# Mutating a minibinder against a Marinobacter HicB-like antitoxin

The target is the HicB-like antitoxin of toxin-antitoxin system domain-containing protein from an unclassified Marinobacter.

Target sequence: MIYAVYIFLGNETTAYGAEIPDIPGCFAASDEWDDLPAHMLDAFRLSMEGTAEEPPAPSTISSLEARYDFQGGIWMLFNTESGELRQPTSDH

Starting minibinder: SLSEKEVLEELLEVMEEAVEAGEDAKGVLEAVLAYAEENGVEEEYYEIPLKALQSIVRTSGGSRASASHLANFLNFMKRKVERLQ

Co-folded model of the target and the binder:
Amino acid sequence: MIYAVYIFLGNETTAYGAEIPDIPGCFAASDEWDDLPAHMLDAFRLSMEGTAEEPPAPSTISSLEARYDFQGGIWMLFNTESGELRQPTSDH
Amino acid sequence: SLSEKEVLEELLEVMEEAVEAGEDAKGVLEAVLAYAEENGVEEEYYEIPLKALQSIVRTSGGSRASASHLANFLNFMKRKVERLQ
């Protein structure tokens, strides 16, 4: 599945952080950008441990922004099967 | 009885104090669990910090990178609390 991920880029004292809003408590941090996808995959797997339930259906970025105020970070798309992060396609 | 927002606000204070005391992610997680037990709080009310801290514990190896990860985590929790009505 492909989920919207909200990413905070960090600074000298704060790591990169990422959350999947559709999956409560699915959060990962990483000191290195290149490690963030693997940490997100672990966070996703941890969120699914101990349940036989299917993961929730992904929301669109626009629907998430309609419900909550997202500030200070950037949106990306996360493929839970490949572990890849991708920039969302920009629609004007 | 406390609302979800009130529980998370108190947990933010607990977690901030643990971080200032030099605890790693595992120590912060234990502080969250102790708070929940002492106050009779069901997991539904602290599930978000519980799962997020478990994620950090798994990916940080328990200690050395914890401070920068915990700084981002605390900011994440502040944003979650702000989103609650």

All structures and binding effects here are predictions from computer-built models of the interface, not measurements.

## Step 1: F76Y

Phe76, in the binder's helix 4, rests against target Glu19 and Phe27. Changing it to tyrosine is predicted to be helpful, and the variant becomes the running best. The ring keeps both partners and gains a hydrogen bond to the backbone of target Gly25, although binder Gln54 loses its packing against target Leu46. The likely benefit is a polar contact added without giving up the aromatic ring.

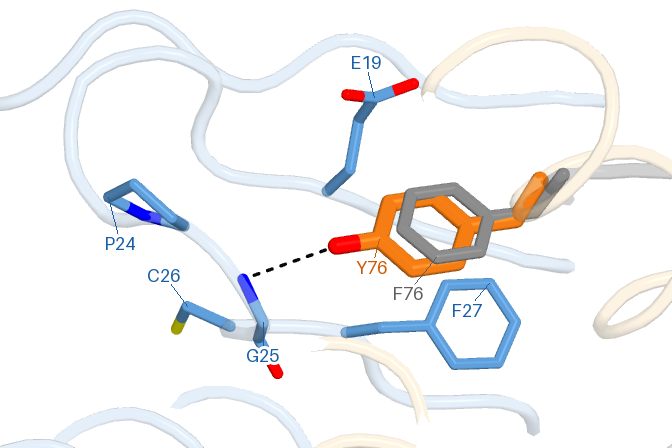
F76Y near target Glu19, Gly25 and Phe27, with the old side chain gray, the new one orange and target residues blue. Only one of the repeated predictions is pictured each time, with dashes for its possible hydrogen bonds; the description keeps to bonds found in a majority of the models.

## Step 2: S68I

Binder Ser68, in helix 4, lies against target Thr14 and Ala15, forming a backbone hydrogen bond with Ala15 and another hydrogen bond with target Asp31. Isoleucine here is predicted to be very harmful, leaving no reliable binding pose. Its branched side chain has no hydroxyl to offer Asp31 and may crowd the close backbone approach.

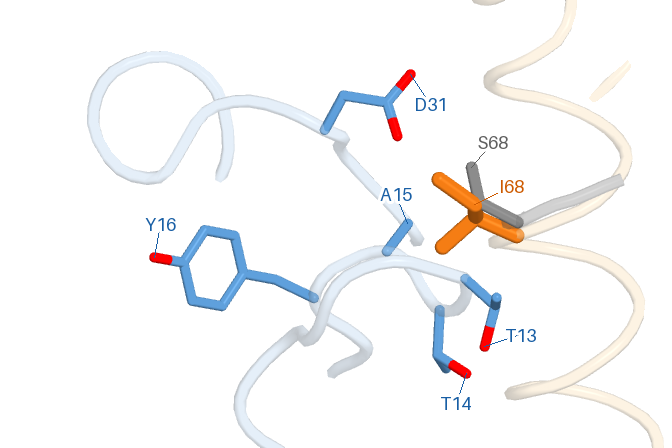
S68I laid onto the earlier design's pose, near target Thr14, Ala15 and Asp31.

## Step 3: N75Q

Asn75, also in the binder's helix 4, has no consistent partner on the target. Lengthening it to glutamine is predicted to be helpful, so N75Q joins the running best. Gln75 makes no lasting contact either, but binder Asn72 now touches target Gly17. The effect may be indirect, since glutamine generally suits a helix better than asparagine does.

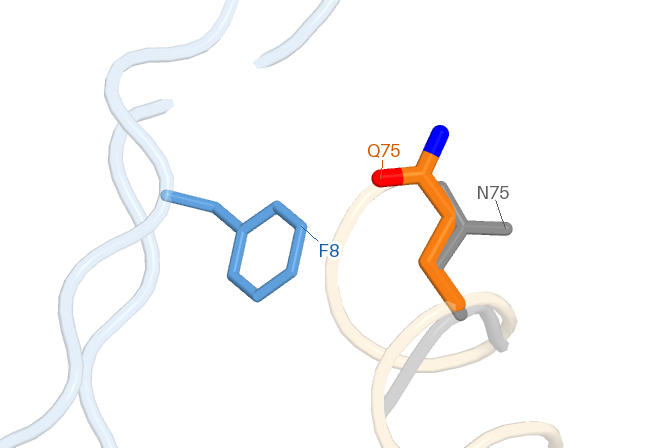
N75Q beside target Phe8.

## Step 4: K51E

In helix 3, binder Lys51 lies against target Gly25. The prediction for glutamate is strongly harmful, and the complex cannot be modelled with confidence. The target is rich in acidic residues, so reversing a positive charge may introduce repulsion.

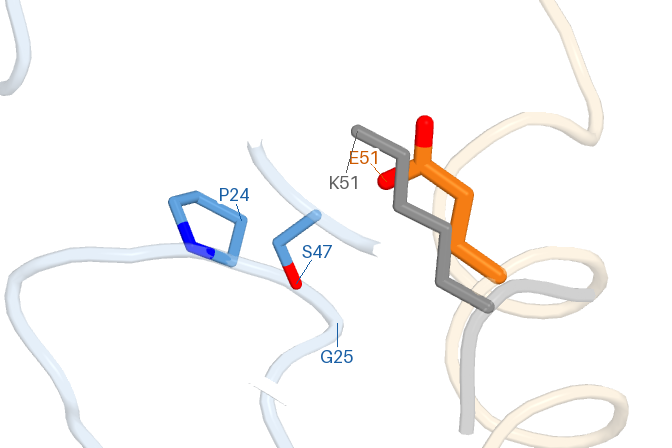
K51E near target Pro24, Gly25 and Ser47.

## Step 5: L8V

Binder Leu8 sits in helix 1 and makes no regular contact with the target. Shortening it to valine is predicted to be severely harmful, with no dependable pose. Interface contacts do not explain this. Valine, smaller and less suited to helices, may disturb the binder's own fold.

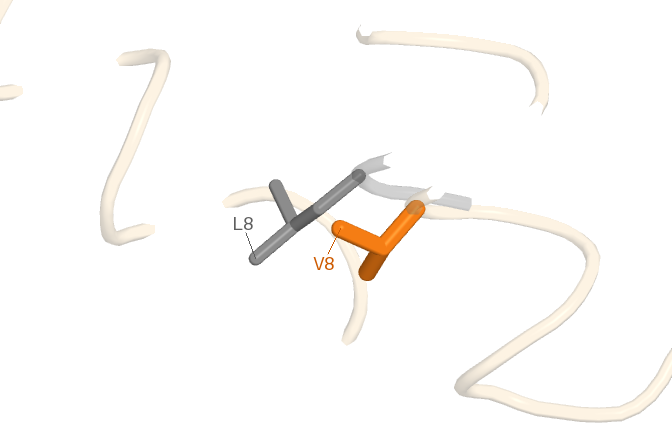
L8V, with no target residue close enough to be drawn.

## Step 6: F73Y

Binder Phe73, in helix 4, packs against target Phe27. Tyrosine is predicted to be highly harmful here, and the binding arrangement becomes uncertain. The substitution is the same as in step 1, but this ring probably occupies a nonpolar space where a hydroxyl finds neither room nor a partner.

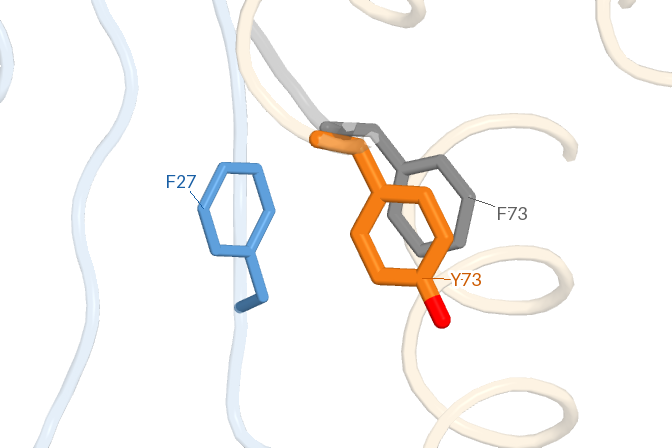
F73Y beside target Phe27.

## Step 7: I48D

Ile48, in the binder's helix 3, touches the target loop at Pro24 and Gly25. Aspartate, introduced alone, is predicted to be very harmful. Asp48 still touches both residues, while contacts shift elsewhere. Binder His69 gains a hydrogen bond to the backbone of target Asp31, but binder Tyr76 loses its bond to Gly25, and binder Lys80 its salt bridge with target Glu19. These shifts do not clearly account for so large a penalty.

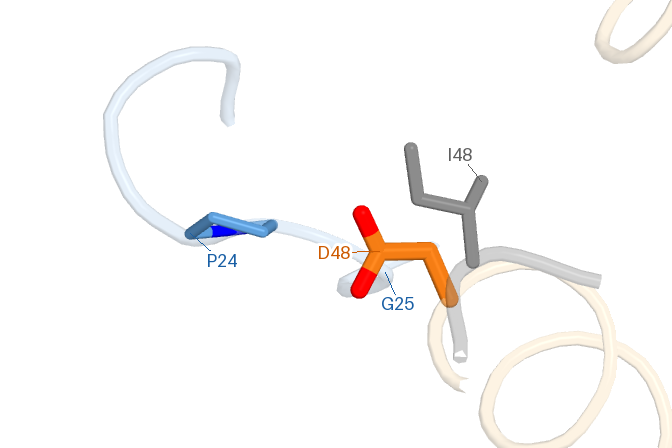
I48D beside target Pro24 and Gly25.

## Step 8: Y76I

Binder Tyr76 covers target Glu19 and Phe27 and hydrogen-bonds to the target's Gly25 backbone. Replacing it with isoleucine is predicted to be strongly harmful, and no convincing pose emerges. Hydrophobicity alone seems insufficient: a short, branched side chain probably cannot cover the same surface as a flat ring.

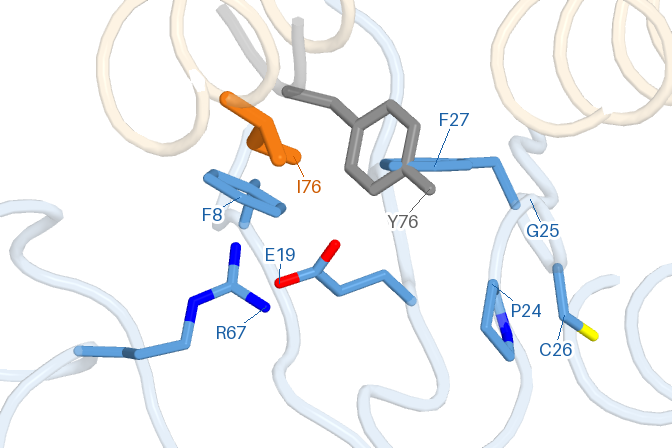
Y76I near target Glu19, Gly25 and Phe27.

## Step 9: R58E, H69N and Y76R

Binder Arg58, in helix 3, forms salt bridges with target Asp42 and Glu49 and leans on target Leu46. Binder His69, in helix 4, touches target Ala15, Ala29 and Ser30, while binder Tyr76 meets target Glu19, Gly25 and Phe27. Changing the three to glutamate, asparagine and arginine, respectively, is predicted to be severely harmful, with no trustworthy pose. An acid facing two acids and the removal of two rings are all plausible causes, but their effects cannot be separated.

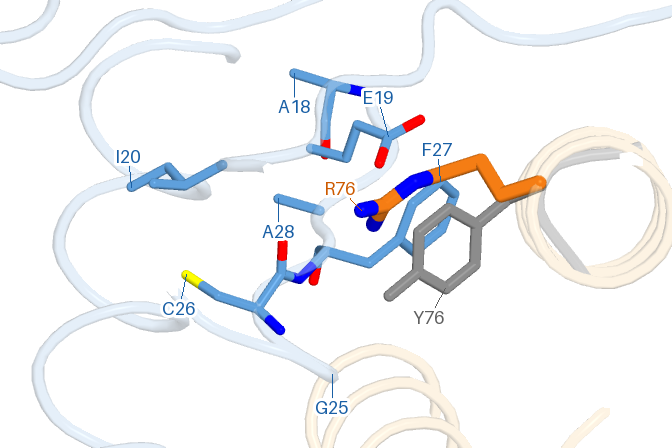
Y76R, with the variant laid onto the earlier design's pose, near target Glu19, Gly25 and Phe27.

## Step 10: R79Y

Binder Arg79, in helix 4, lies along target Phe8 and forms a salt bridge with target Glu19. Tyrosine in its place is predicted to be very harmful. The new ring only grazes target Tyr68, Asp69 and Phe70. Binder Asn72 and Tyr76 gain contacts with Phe8, but binder Arg83 loses its own salt bridge with Glu19. A rigid ring may fit this site less well than a long, flexible chain.

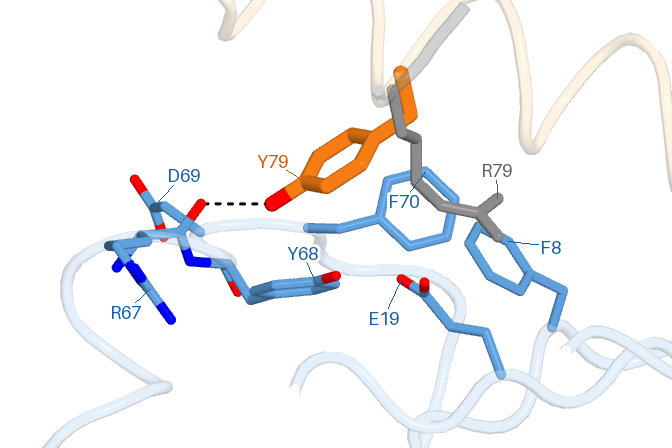
R79Y among target Phe8, Glu19, Tyr68, Asp69 and Phe70.

## Step 11: Y76H

Histidine offers a different ring in place of binder Tyr76, which contacts target Glu19, Gly25 and Phe27. The predicted effect is highly harmful, and the binder has no well-defined pose. Histidine is smaller and more polar than phenylalanine or tyrosine, which suggests that this site needs a larger, mostly nonpolar ring.

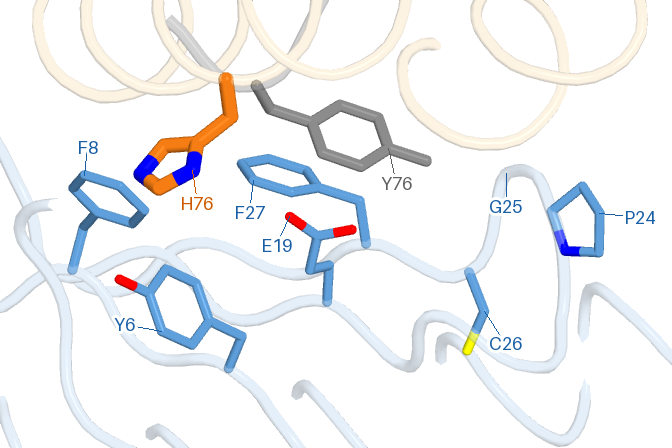
Y76H laid onto the earlier design's pose, near target Glu19, Gly25 and Phe27.

## Step 12: I48D, A65S and N72T

Binder Ile48 touches target Pro24 and Gly25, and Ala65, in a binder loop, brushes target Asp31. Binder Asn72, in helix 4, contacts target Gly17 and Phe27 and hydrogen-bonds to the backbone of target Ala15. Together, aspartate at 48, serine at 65 and threonine at 72 are predicted to be helpful, and all three enter the running best.

Asp48 and Ser65 keep their predecessors' contacts. Thr72 retains the hydrogen bond and packs against target Phe8, Ala15 and Phe27. Binder Gln75 and Tyr76 also reach Phe8, and binder Arg79 bonds to the backbone of target Gln71. Meanwhile, Tyr76 loses its bond to Gly25, and binder Arg79 and Lys80 lose their salt bridges with target Glu19.

Better packing around Phe8 may explain the gain, but no single mutation can be credited. I48D was harmful alone, so either its effect depends on context or the other mutations outweigh it.

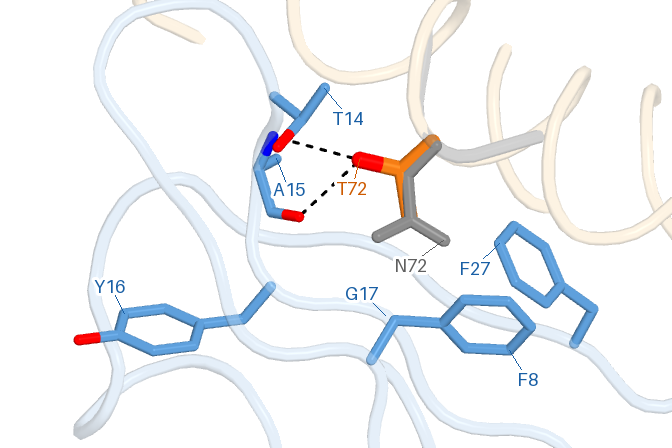
N72T among target Phe8, Ala15, Gly17 and Phe27.

## Step 13: S55H

Binder Ser55, in helix 3, hydrogen-bonds to the backbone of target Phe27. Histidine here is predicted to be harmful. It touches target Ala28, His39 and Ala43 and forms hydrogen bonds with target Asp42 and the Ala29 backbone. However, the original bond disappears, as do binder Ala52's backbone bond to target Gly25 and the packing of binder Lys51 on Gly25 and Ile56 on Phe27. The larger side chain seems to gain its contacts by displacing the helix.

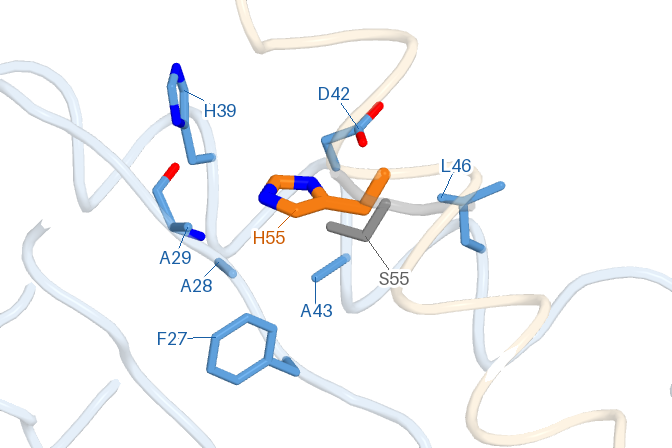
S55H near target Phe27, Ala29, His39 and Asp42.

## Step 14: R64P

Arg64 lies in a binder loop, with no persistent target contact. Proline is predicted to be harmless, making essentially no difference, and is not carried forward. It has no stable target partner either, and the loop apparently accommodates its restricted backbone.

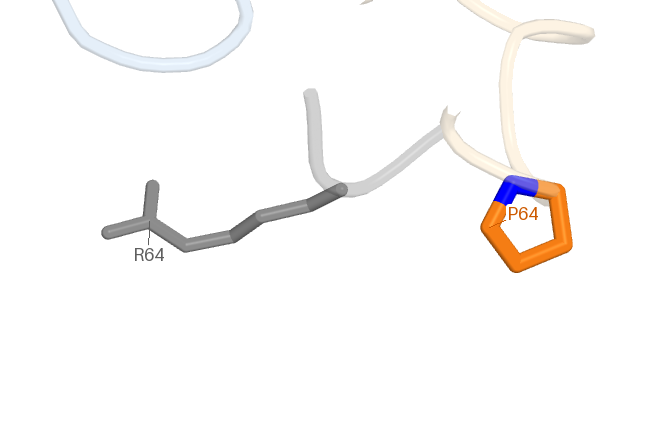
R64P with the old binder laid onto the new pose and no target residue close enough to be drawn.

## Step 15: V7A, Q54K and R79M

Binder Val7, in helix 1, has no regular target partner, and Gln54, in helix 3, skims target Leu46. Binder Arg79 contacts target Phe8 and the Gln71 backbone. Changing them to alanine, lysine and methionine, respectively, is predicted to be harmless but no improvement, so the running best stands.

Ala7 and Lys54 contact the target no more than before. Met79 nestles among target Tyr6, Phe8, Tyr68, Phe70 and Gln71. Binder Ser65 gains a hydrogen bond to target Asp31, while binder Arg83 leaves Phe70. Flexible, nonpolar packing may substitute for arginine's hydrogen bond, though the mutations could also offset one another.

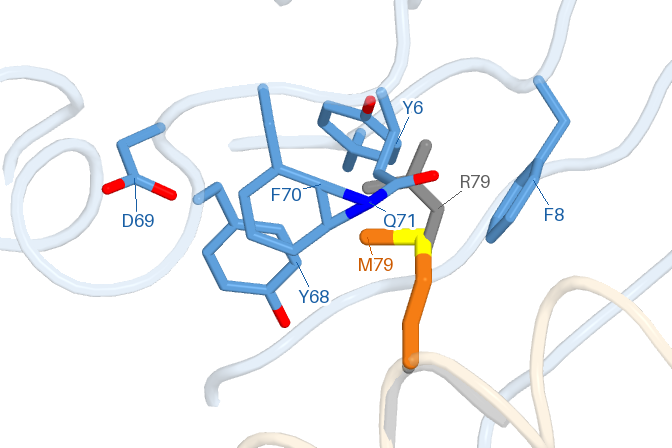
R79M among target Tyr6, Phe8, Tyr68, Phe70 and Gln71.

## Step 16: T59S

Binder Thr59, in helix 3, touches target His39. Serine is predicted to be harmless, with no appreciable gain, and threonine stays. Ser59 keeps the contact, while binder Ile56 picks up target Ala29 and binder Ser68 loses its packing on target Ala15. Threonine's methyl group appears dispensable.

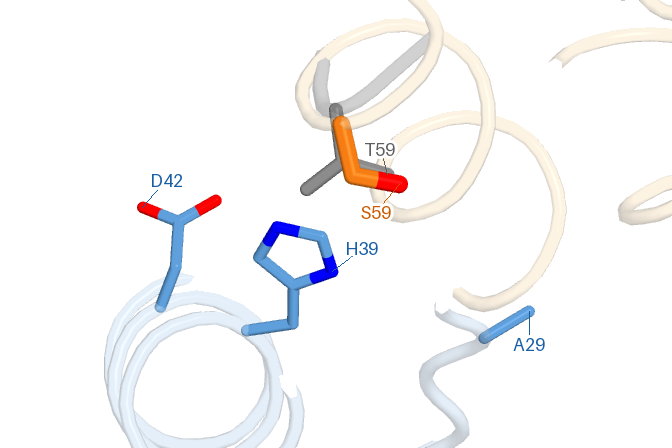
T59S near target Ala29, His39 and Asp42.

## Step 17: R58Q, S65A and T72G

Binder Arg58 pairs with target Asp42 and Glu49, and binder Ser65 lightly touches target Asp31. Binder Thr72 contacts target Phe8, Ala15 and Phe27. Substituting glutamine, alanine and glycine, respectively, is predicted to be strongly harmful.

Gln58 still leans on target Leu46 but forms no salt bridges, and Ala65 remains marginal. Gly72 only skims target Thr14 and Phe27, without the bond to Ala15. Binder Gln75 also loses Phe8, and Arg79 its bond to target Gln71. Lost charge pairing and lost packing are both likely contributors, though neither is isolated.

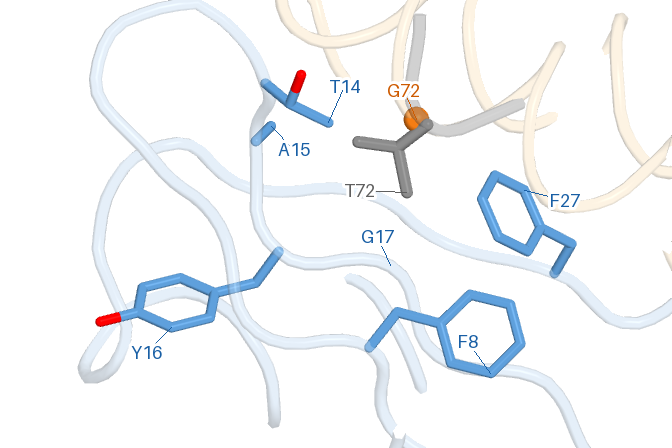
T72G near target Phe8, Thr14, Ala15 and Phe27.

## Step 18: F73V

Binder Phe73 rests against target Phe27. Reducing it to valine is predicted to be harmful. Val73 still reaches Phe27, but binder Ile56 shifts from that ring to target Ala29. Binder Ala52 loses its backbone bond to target Gly25, which binder Asp48 now hydrogen-bonds instead. Taken with F73Y, this suggests a space that suits a full-sized ring without a hydroxyl.

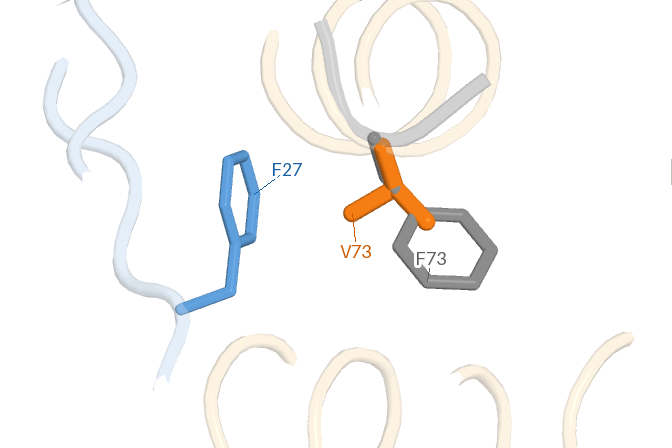
F73V beside target Phe27.

## The final design

The best design overall comes from step 12 and carries I48D, A65S, N72T, N75Q and F76Y. It is predicted to bind far better than the starting minibinder, with a confidently modelled interface.

Final sequence: SLSEKEVLEELLEVMEEAVEAGEDAKGVLEAVLAYAEENGVEEEYYEDPLKALQSIVRTSGGSRSSASHLATFLQYMKRKVERLQ

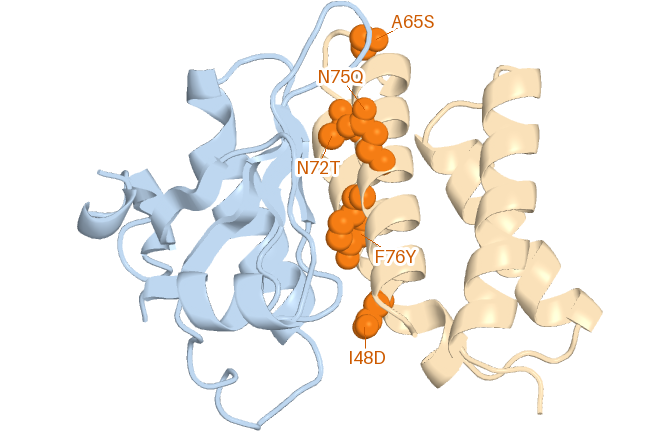
The final complex, with the target pale blue, the binder pale orange and side chains that differ from the start as orange spheres.

## What this target wants from a binder

The predictions favor binder helices 3 and 4 closing around target Phe27 with Ala52, Ile56, Thr72, Phe73 and Tyr76. Position 73 does best with phenylalanine, and position 76 with a large aromatic ring, preferably tyrosine. Binder Thr72, Gln75, Tyr76 and Arg79 also cover target Phe8, with a long, flexible chain apparently suiting position 79.

Small polar residues are favored where the binder approaches the target's backbone: Ser55 at target Phe27, and Ser68 and Thr72 at target Ala15. Positive charge complements the acidic surface, with binder Arg58 facing target Asp42 and Glu49, and binder Arg83 facing target Glu19. Binder positions 59 and 64 tolerate serine and proline, respectively.

The predictions argue against bulk at binder positions 55 and 68, glutamate at 51, tyrosine at 73 or 79, and smaller side chains at 73 or 76. Aspartate at 48 is supported only alongside Ser65 and Thr72. Binder Leu8 is also best retained, even though it has no steady contact with the target.